Side-chain replacements in an antibody Fv designed against a DUF305 domain-containing protein from Caulifigura coniformis

Target sequence: MVKSMSEMNDMMAKHLGKKDPEFEKRFIDLMIPHHEGAVVMAQQALKEANRPELKKMAEEIIAAQEKEIEQLKKWRRDWYGQKQP

Starting Fv: VH: DVQLQESGPSLVKPSQTLSLTCSVTGDSVKNIDLSWIRKFPGNRLEYMGYVFNDGSPFYNPSLKSRISITRDTSKNQYYLDLNSVTTEDTATYYCANWPLTYWGQGTLVTVSA VL: DIVLTQSPATLSVTPGNSVSLSCRASQSVRNKLHWYQQKSHESPRLLIKFASILESGIPSRFSGSGSGTDFTLSINSVETEDFGMYFCQQNHDMLRTFGGGTKLEIK

In silico complex, binder last:
Amino acid sequence: MVKSMSEMNDMMAKHLGKKDPEFEKRFIDLMIPHHEGAVVMAQQALKEANRPELKKMAEEIIAAQEKEIEQLKKWRRDWYGQKQP
Amino acid sequence: DVQLQESGPSLVKPSQTLSLTCSVTGDSVKNIDLSWIRKFPGNRLEYMGYVFNDGSPFYNPSLKSRISITRDTSKNQYYLDLNSVTTEDTATYYCANWPLTYWGQGTLVTVSA
Amino acid sequence: DIVLTQSPATLSVTPGNSVSLSCRASQSVRNKLHWYQQKSHESPRLLIKFASILESGIPSRFSGSGSGTDFTLSINSVETEDFGMYFCQQNHDMLRTFGGGTKLEIK
């Protein structure tokens, strides 16, 4: 059966779990694809929606979420991966 | 609307530091994902670096030890410093906001003895 | 580094005809591929974002397609104002990179 979006959000929260040495890493690794999903939805809205108000909101979602994805990726690399300058 | 304008010297001698300013109007530098990009003779574009939300920079590894990107929120300006330049750093330099919708007009910097 | 290879290097076209420009990535960039136009003595201009989304204010004769490693910019019925350089750019990696460009020129 297809899971509802609410059930998927609940699964993410359960997988994130409680404090341990890997908590911040799990947060980053879960939050990036979650944000990418929002970006995909907003991109589809830019292509298919008719209402300019919704298109404007989609542009704002893309802009904000992309910045956060970039930030999360940087922290992922700095804290757990190869360093960049 | 956001406007970006580069300023600085047009001629720099080898081994010196190239220093450029990007002046931002229409929004705060804290809200801008500002990038520095250069275009070499022959039309090759290079992404030099940019700044993350937390204010920390990303630098192209090819420039790692020579590049610095900083900002001054009170003046609403970003800065590029490129140390130890050679003639291969001759290029037109741009500041732009990501996803590169607003670009400055560009400034040609020639590195020559 | 993700290398973006644009082809052809130069494309000659008679106004009114349609063209396609190619950008190939050395590894998947998903849809994080963007197209820019740069005319002589101008700053680059964003045309297409996220492979296929037309930027506001850009004529509808421009379109983009592809995902992963193979991307196409299409210009339907080229106009004289369209001649210039076209670049693809990716932000899938933290090191953002540009393609080498395609020069669109009058035949």
């Amino acid at each position: 059966m297809v899971k509802s979006m609410s059930e998927m959000n609940d699964m993410m929260a359960k997988h994130l779990g409680k404090k341990d040495p890997e908590f911040e890493k799990r947060f980053i690794d879960l939050m990036i694809p979650h944000h990418e999903g929002a970006v995909v939805m907003a991109q589809q809205a830019l292509k298919e929606a008719n209402r300019p108000e919704l298109k404007k909101m989609a542009e704002e979602i893309i802009a904000a979420q992309e910045k956060e994805i970039e930030q999360l990726k940087k922290w992922r690399r700095d804290w757990y991966g190869q360093k960049q300058p | 609307d956001v406007q970006l304008q580069e300023s600085g010297p047009s001629l720099v001698k080898p081994s010196q530091t190239l220093s450029l300013t990007c002046s931002v109007t229409g929004d705060s530098v804290k809200n801008i994902d500002l990038s520095w990009i250069r275009k070499f003779p022959g039309n090759r574009l290079e992404y030099m670096g940019y700044v993350f939300n937390d204010g920390s920079p990303f630098y192209n590894p090819s420039l790692k030890s020579r590049i610095s990107i900083t900002r001054d929120t009170s003046k609403n300006q970003y800065y590029l410093d490129l140390n130890s330049v050679t003639t291969e750093d001759t290029a037109t330099y741009y500041c732009a906001n990501w996803p590169l919708t607003y670009w400055g007009q560009g400034t040609l910097v020639t590195v020559s003895a | 580094d993700i290398v973006l290879t644009q082809s052809p290097a130069t494309l000659s076209v008679t106004p009114g005809n349609s063209v396609s420009l190619s950008c190939r990535a050395s590894q998947s960039v998903r849809n994080k591929l963007h197209w820019y136009q740069q005319k002589s003595h101008e700053s680059p201009r964003l045309l297409i974002k996220f492979a296929s989304i037309l930027e506001s204010g850009i004529p509808s004769r421009f379109s983009g397609s592809g995902s992963g490693t193979d991307f196409t910019l299409s210009i339907n019925s080229v106009e004289t104002e369209d001649f210039g350089m076209y670049f693809c750019q990716q932000n899938h990696d933290m090191l953002r990179t540009f393609g080498g460009g395609t020069k669109l020129e009058i035949k």

The site was a helical surface rich in charged side chains. Below, HC and LC mark the antibody's heavy and light chains, and residues without a prefix belong to the target. Numbering is sequential along each chain and follows no antibody scheme. All structures and outcomes were computed, and none was measured experimentally.

In the starting model, LC Phe50 and LC Ile53 covered a patch around Gln43, Leu46 and Ile62. Salt bridges joined LC Lys32 to Glu36 and Glu66, LC Lys49 to Glu59, and LC Arg96 to Glu70, while the antibody's CDR-H2 loop lay against Glu70, Gln71 and Lys74. Each variant was made from and compared with the running best, initially the starting Fv.

(1) With HC Asn53→Ser and HC Thr101→Ser introduced, predicted binding stayed about the same. HC residue 53, in CDR-H2, kept its backbone hydrogen bond to Gln71, which evidently did not require asparagine. HC residue 101, in CDR-H3, made no persistent contact in either form. Neither replacement was kept.

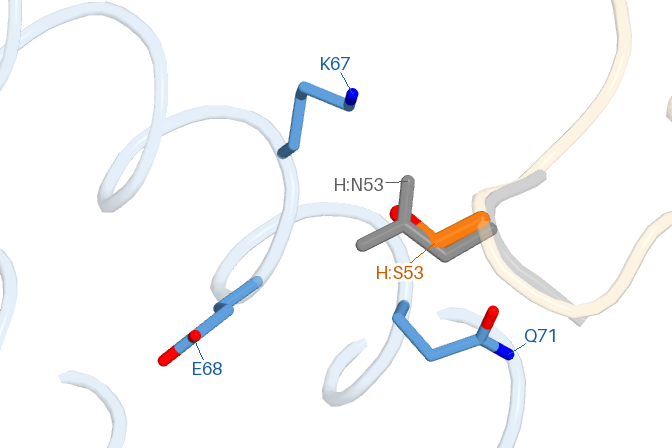
HC Asn53→Ser near Lys67, Glu68 and Gln71, with the old side chain gray, the new one orange and target residues blue. Throughout, dashed lines are the polar contacts of just the one model drawn; only those that persist from model to model count as bonds in the text.

(2) In the mutant HC Phe58→Tyr, LC Ile53→Met, modelled binding was diminished. HC Phe58 had made no lasting contact, whereas LC Ile53 in CDR-L2 had rested against Gln43, Leu46 and Lys47. Flexible methionine may have fitted that patch less well than branched isoleucine, but the complex was too uncertain to show this.

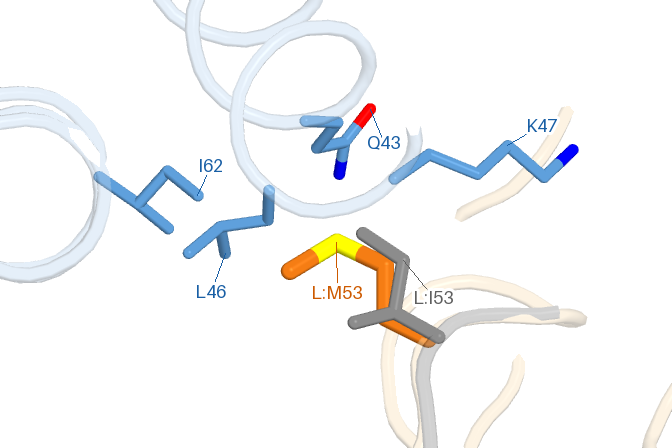
LC Ile53→Met with Gln43, Leu46, Lys47 and Ile62.

(3) HC Asp33→Thr with HC Ser56→Phe was predicted to leave the Fv far less able to bind. HC Asp33 in CDR-H1 had grazed Lys67, and HC Ser56 in CDR-H2 had hydrogen-bonded to Lys74. The variant could not be placed reliably. Removing a negative charge near a lysine and adding a rigid ring were both plausible causes.

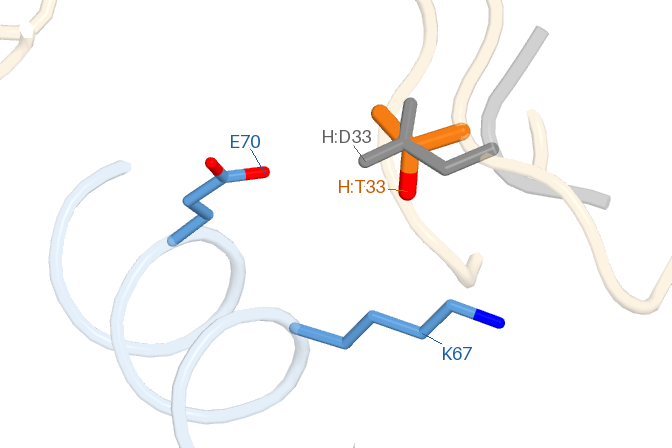
HC Asp33→Thr beside Lys67 and Glu70.

(4) When LC Ser52→Trp and LC Met94→Tyr were introduced, computed binding weakened greatly. The serine had hydrogen-bonded to Lys47, and the methionine, in CDR-L3, had lain along Lys74 and Arg77. Either aromatic group may have been too bulky, although no dependable structure emerged to distinguish their effects.

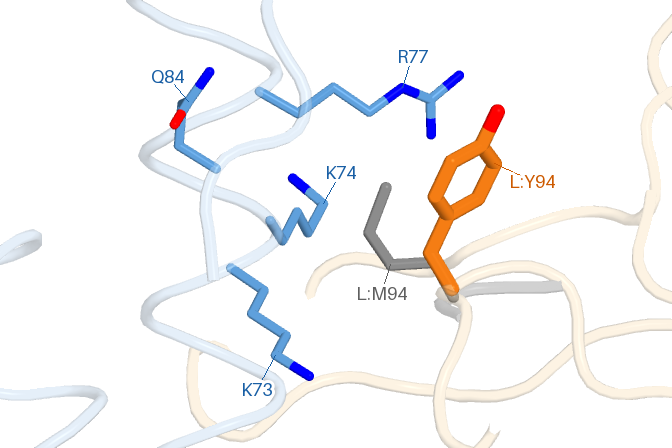
LC Met94→Tyr with Lys73, Lys74 and Arg77.

(5) In the mutant HC Tyr59→Phe, LC Arg30→Met, predicted binding was essentially preserved. Neither position, in CDR-H2 and CDR-L1 respectively, engaged the target consistently before or after, which probably explained why the hydroxyl and the charge were dispensable. The running best was unchanged.

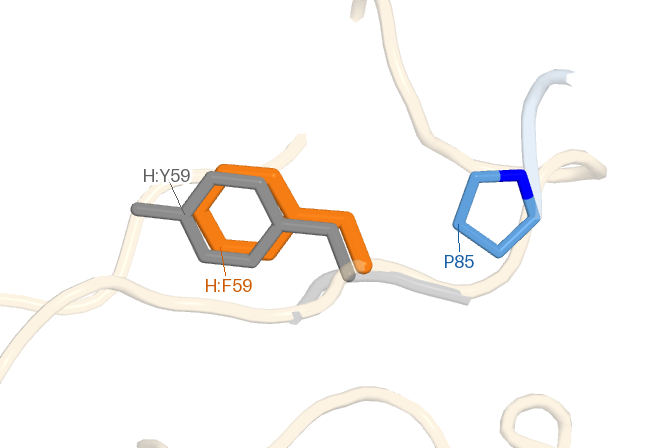
HC Tyr59→Phe and the target's Pro85.

(6) HC Asn31→Val with LC Met94→Arg was expected to leave the Fv much less able to bind. HC Asn31 had only brushed Lys67. The arginine put a positive charge where neutral methionine had met Lys74 and Arg77, so repulsion was a reasonable inference, though the variant's position on the target was unresolved.

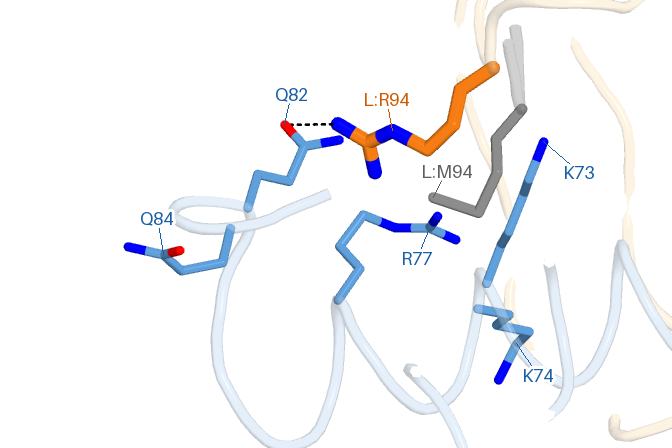
LC Met94→Arg with Lys73, Lys74 and Arg77.

(7) On introduction of HC Phe52→Leu and HC Asn53→Tyr, modelled binding weakened. Leucine retained the phenylalanine's packing against Glu70 and Lys74 but not Gln71. Tyrosine kept the backbone hydrogen bond to Gln71 and added packing against Lys67, Glu68 and Gln71. These additions brought no net benefit, perhaps because a flat ring at HC position 52 covered the helix better than leucine.

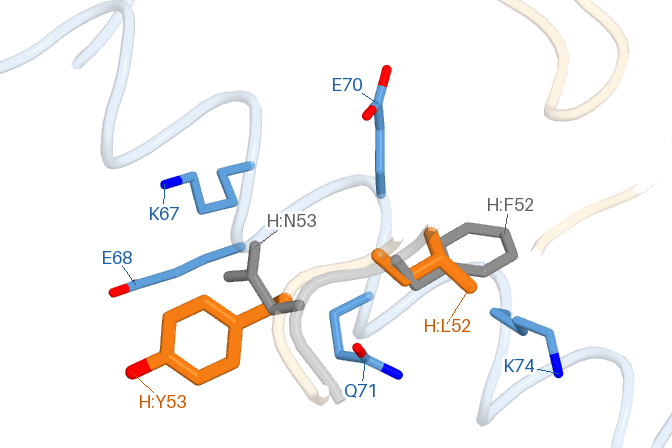
HC Phe52→Leu and HC Asn53→Tyr with Lys67, Glu68, Glu70, Gln71 and Lys74.

(8) For the mutant HC Asn31→Tyr, LC Arg30→Ile, computed binding was reduced. HC Tyr31 gained a backbone hydrogen bond to Lys67, and LC residue 30 still had no stable contact. Elsewhere, the LC Lys49 salt bridge to Glu59 and the LC His92 backbone hydrogen bond to Lys73 disappeared. These losses may have outweighed the gain, but the local contacts did not explain them.

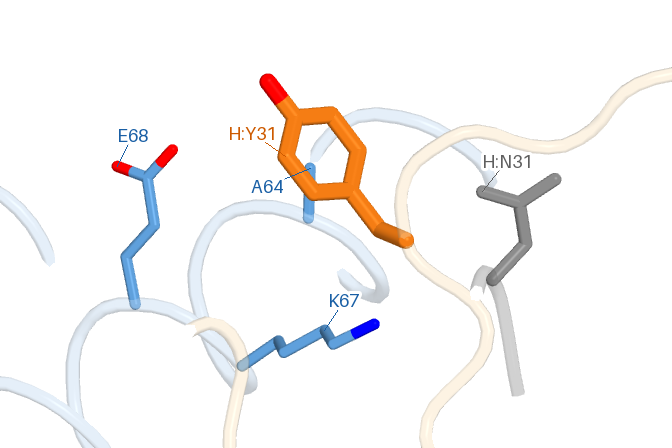
HC Asn31→Tyr near Ala64, Lys67 and Glu68.

(9) HC Asp54→Pro with LC Ser52→Thr was predicted to leave the Fv less able to bind. The aspartate had hydrogen-bonded to Gln71 and Trp75; proline, which lacks both a polar side chain and a backbone NH, merely skimmed Gln71. Its neighbours also changed: HC Phe52 lost its packing against Gln71 and Lys74, and the HC Asn53 backbone bond moved from Gln71 to Lys67, suggesting a disturbed loop. LC Thr52 did not retain the hydrogen bond to Lys47.

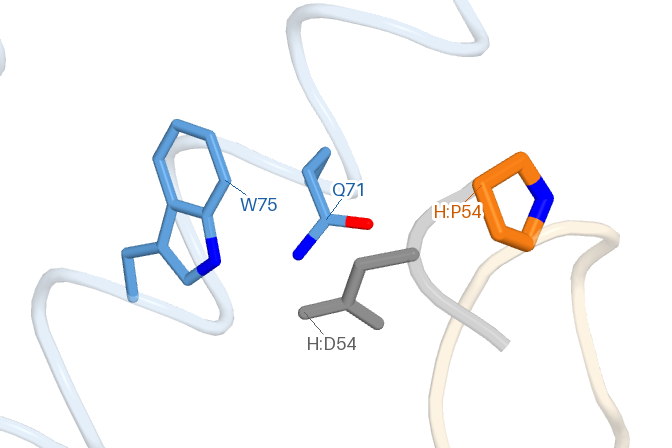
HC Asp54→Pro beside Gln71 and Trp75.

(10) With HC Tyr50→Ser, LC Ile53→Phe and LC Arg96→Gly introduced, predicted binding fell sharply. Glycine could not replace the arginine's salt bridge to Glu70, serine removed a ring at the edge of that same glutamate, and phenylalanine added bulk at the Leu46 patch. Any of these could have contributed, and no trustworthy complex was obtained.

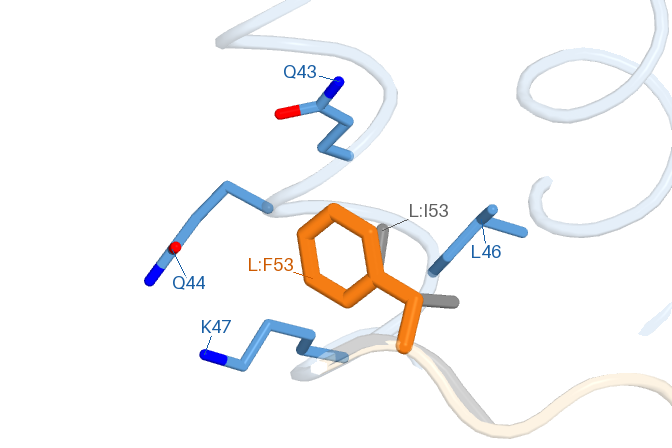
LC Ile53→Phe, superimposed on the earlier design's pose, with Gln43, Leu46 and Lys47.

(11) In the mutant LC Arg30→Lys, LC Arg96→Lys, modelled binding was enhanced. LC residue 30 still had no regular partner, while LC Lys96 in CDR-L3 preserved the salt bridge to Glu70. HC Trp98 in CDR-H3 newly packed against Lys67 and Glu70, possibly because the slimmer lysine left it room. This variant became the running best.

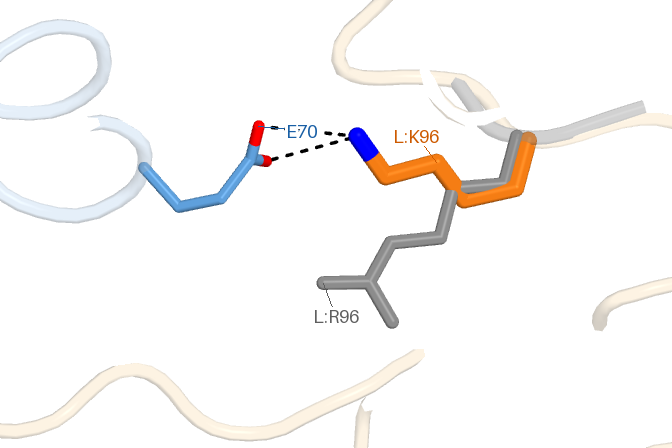
LC Arg96→Lys with Glu70.

(12) HC Asp54→Asn with HC Ser56→Met was expected to leave the Fv better able to bind. Asparagine kept a hydrogen bond to Gln71 but gave up the aspartate's other contacts. Methionine exchanged serine's hydrogen bond to Lys74 for packing against Gln71 and Lys74, whose hydrocarbon segments can suit a flexible nonpolar chain. HC Tyr50 settled against Glu70, and HC Phe52 traded Gln71 and Lys74 for Lys67, to which HC Asn31 lost a backbone hydrogen bond. Both replacements were carried forward, their separate contributions unknown.

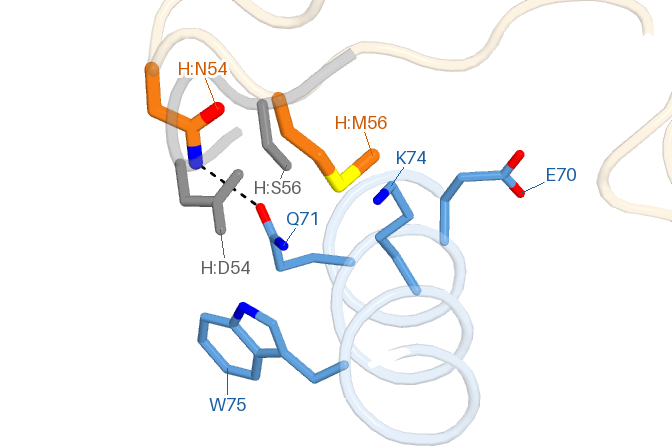
HC Asp54→Asn and HC Ser56→Met with Glu70, Gln71, Lys74 and Trp75.

(13) When HC Phe52→Trp, HC Asn53→Lys and LC Ser52→Tyr were introduced, computed binding weakened markedly. Tryptophan met Lys67 and Glu70 as phenylalanine had, and tyrosine made fuller contact with Lys47. HC Lys53, however, replaced a hydrogen bond to Lys67 with a nearby like charge, a probable penalty. The LC Lys49 bridge to Glu59 was also lost, as was packing of HC Asp33 against Lys67 and LC Ile53 against Lys47.

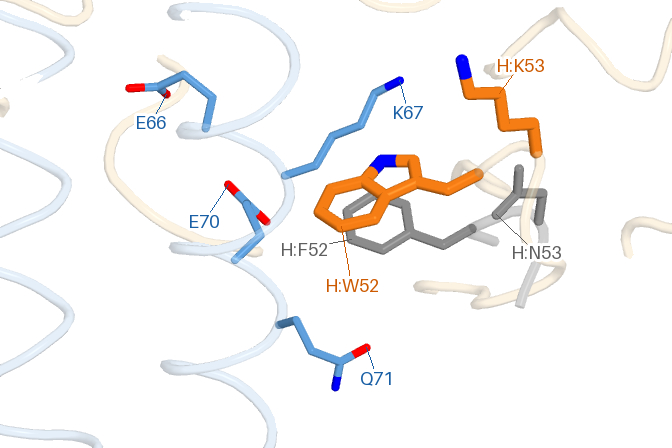
HC Phe52→Trp and HC Asn53→Lys near Glu66, Lys67, Glu70 and Gln71.

(14) In the mutant LC Asn31→Leu, LC Lys32→Leu, LC Met94→His, predicted binding was greatly diminished. The leucines in CDR-L1 could supply neither the hydrogen bond to Gln43 nor the salt bridges to Glu36 and Glu66. Histidine only grazed Glu70, whereas methionine had lain against Lys73 and Lys74, and LC Ile53 lost its packing against Gln43. Leaving the glutamates without their lysine partner was probably part of the cost.

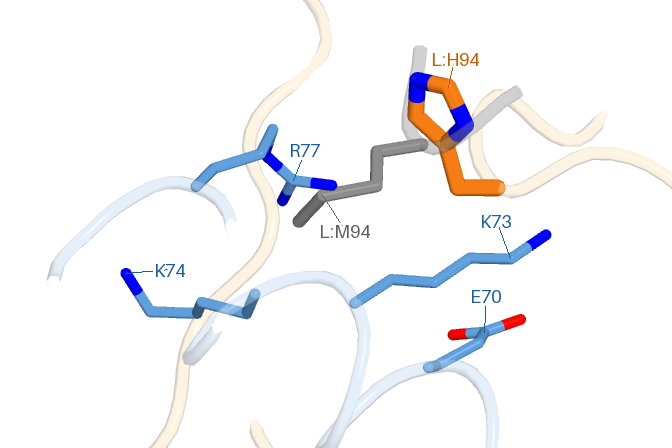
LC Met94→His with Glu70, Lys73, Lys74 and Arg77.

(15) HC Asn53→Val with LC Lys32→Thr was predicted to leave the Fv far less able to bind. Valine lost the hydrogen bond to Lys67, and short, neutral threonine lost the bridges to Glu36 and Glu66. The Fv shifted on the target, bringing HC Met56 against Glu70 and breaking the LC Lys49 bridge to Glu59. As in variant 14, a need for a long cation at LC position 32 was suggested but not isolated.

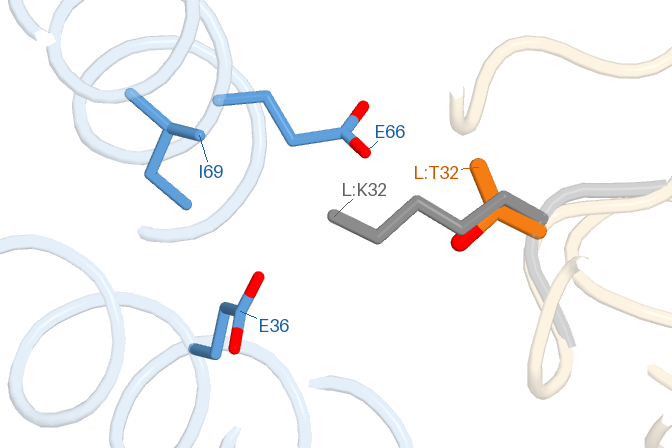
LC Lys32→Thr with Glu36, Glu66 and Ile69.

(16) With HC Pro57→Phe, LC Lys30→Arg and LC Lys49→Arg introduced, modelled binding improved. HC residue 57 remained at the fringe of Lys74, the restored LC Arg30 lightly touched Glu36, and HC Met56 extended its packing to Glu70. The framework residue LC Arg49 kept the Glu59 salt bridge, perhaps with better geometry from its broad guanidinium group, although these modest changes did not clearly explain the gain. This variant became the running best.

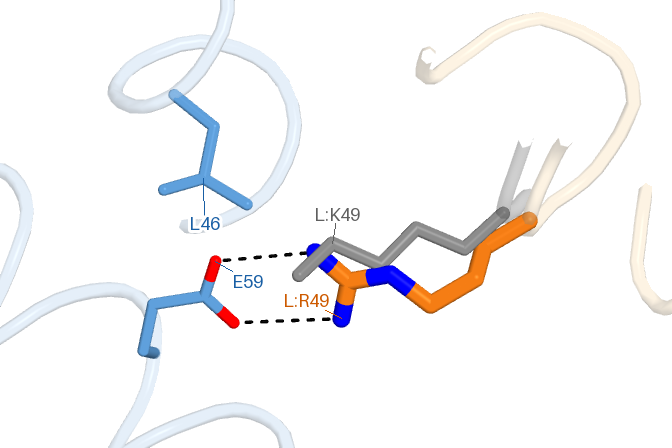
LC Lys49→Arg beside Leu46 and Glu59.

(17) For the mutant HC Tyr50→Lys, HC Met56→Trp, LC Lys96→Asn, computed binding was severely reduced. HC Lys50 formed a salt bridge to Glu70 in place of tyrosine's hydrogen bond and packing, while LC Asn96 gave up the existing bridge. Tryptophan covered only Lys74, where methionine had also reached Glu70 and Gln71, and HC Phe58 lost its packing against Arg77. The relocated charge apparently could not compensate.

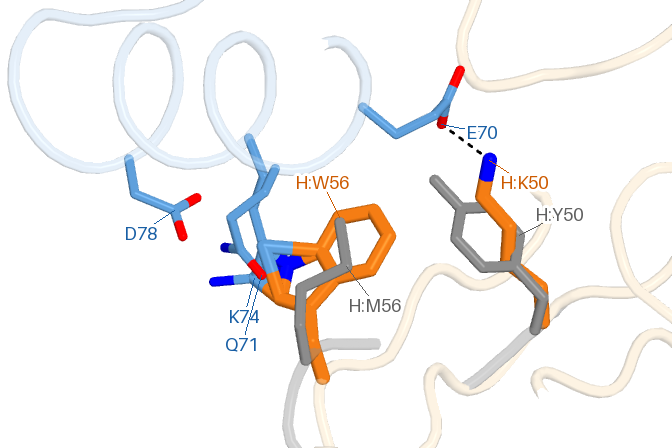
HC Met56→Trp and HC Tyr50→Lys with Glu70, Gln71, Lys74 and Asp78.

Variant 16 was the best overall, with a confidently modelled interface and predicted binding far better than that of the starting Fv. It carried HC Asp54→Asn, HC Ser56→Met, HC Pro57→Phe, LC Lys49→Arg and LC Arg96→Lys; LC position 30 had returned to its original arginine.

Final Fv: VH: DVQLQESGPSLVKPSQTLSLTCSVTGDSVKNIDLSWIRKFPGNRLEYMGYVFNNGMFFYNPSLKSRISITRDTSKNQYYLDLNSVTTEDTATYYCANWPLTYWGQGTLVTVSA VL: DIVLTQSPATLSVTPGNSVSLSCRASQSVRNKLHWYQQKSHESPRLLIRFASILESGIPSRFSGSGSGTDFTLSINSVETEDFGMYFCQQNHDMLKTFGGGTKLEIK

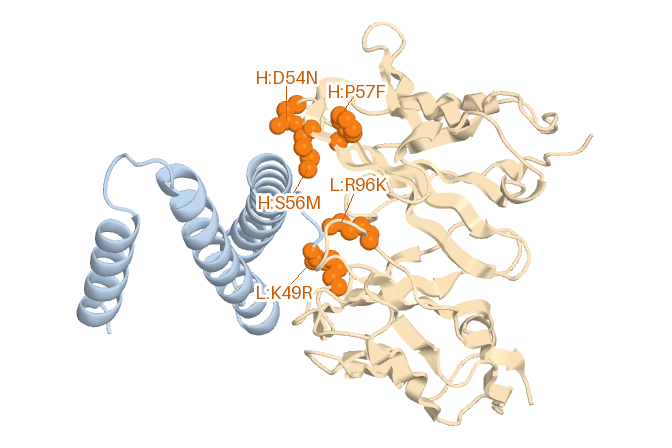
The final complex, with the target pale blue, the Fv pale orange and side chains that differ from the start as orange spheres.

Taken together, the predictions favored long, positively charged side chains facing the target's glutamates: LC Lys32 at Glu36 and Glu66, LC Arg49 at Glu59, and LC Lys96 at Glu70. Exchanges between lysine and arginine featured in improved variants, whereas every variant that removed the charge at LC position 32 or 96 fared far worse. The target's lysines were best met by acidic or neutral residues, with HC Asp33 and HC Asn53 at Lys67, and flexible methionines at HC position 56 and LC position 94 along Lys74.

The favored packing came from aromatic HC Tyr50, HC Phe52 and HC Trp98 around Glu70, and from LC Phe50 and branched LC Ile53 over the Gln43, Leu46 and Ile62 patch. Small polar residues supplied hydrogen bonds: LC Asn31 to Gln43, LC Ser52 to Lys47 and HC Asn54 to Gln71. Because replacements were always made in combination, these preferences remained inferences. With that limit, the predictions argued against new cations at HC position 53 or LC position 94, proline at HC position 54, and aromatic rings at HC position 56 or LC positions 52 and 94.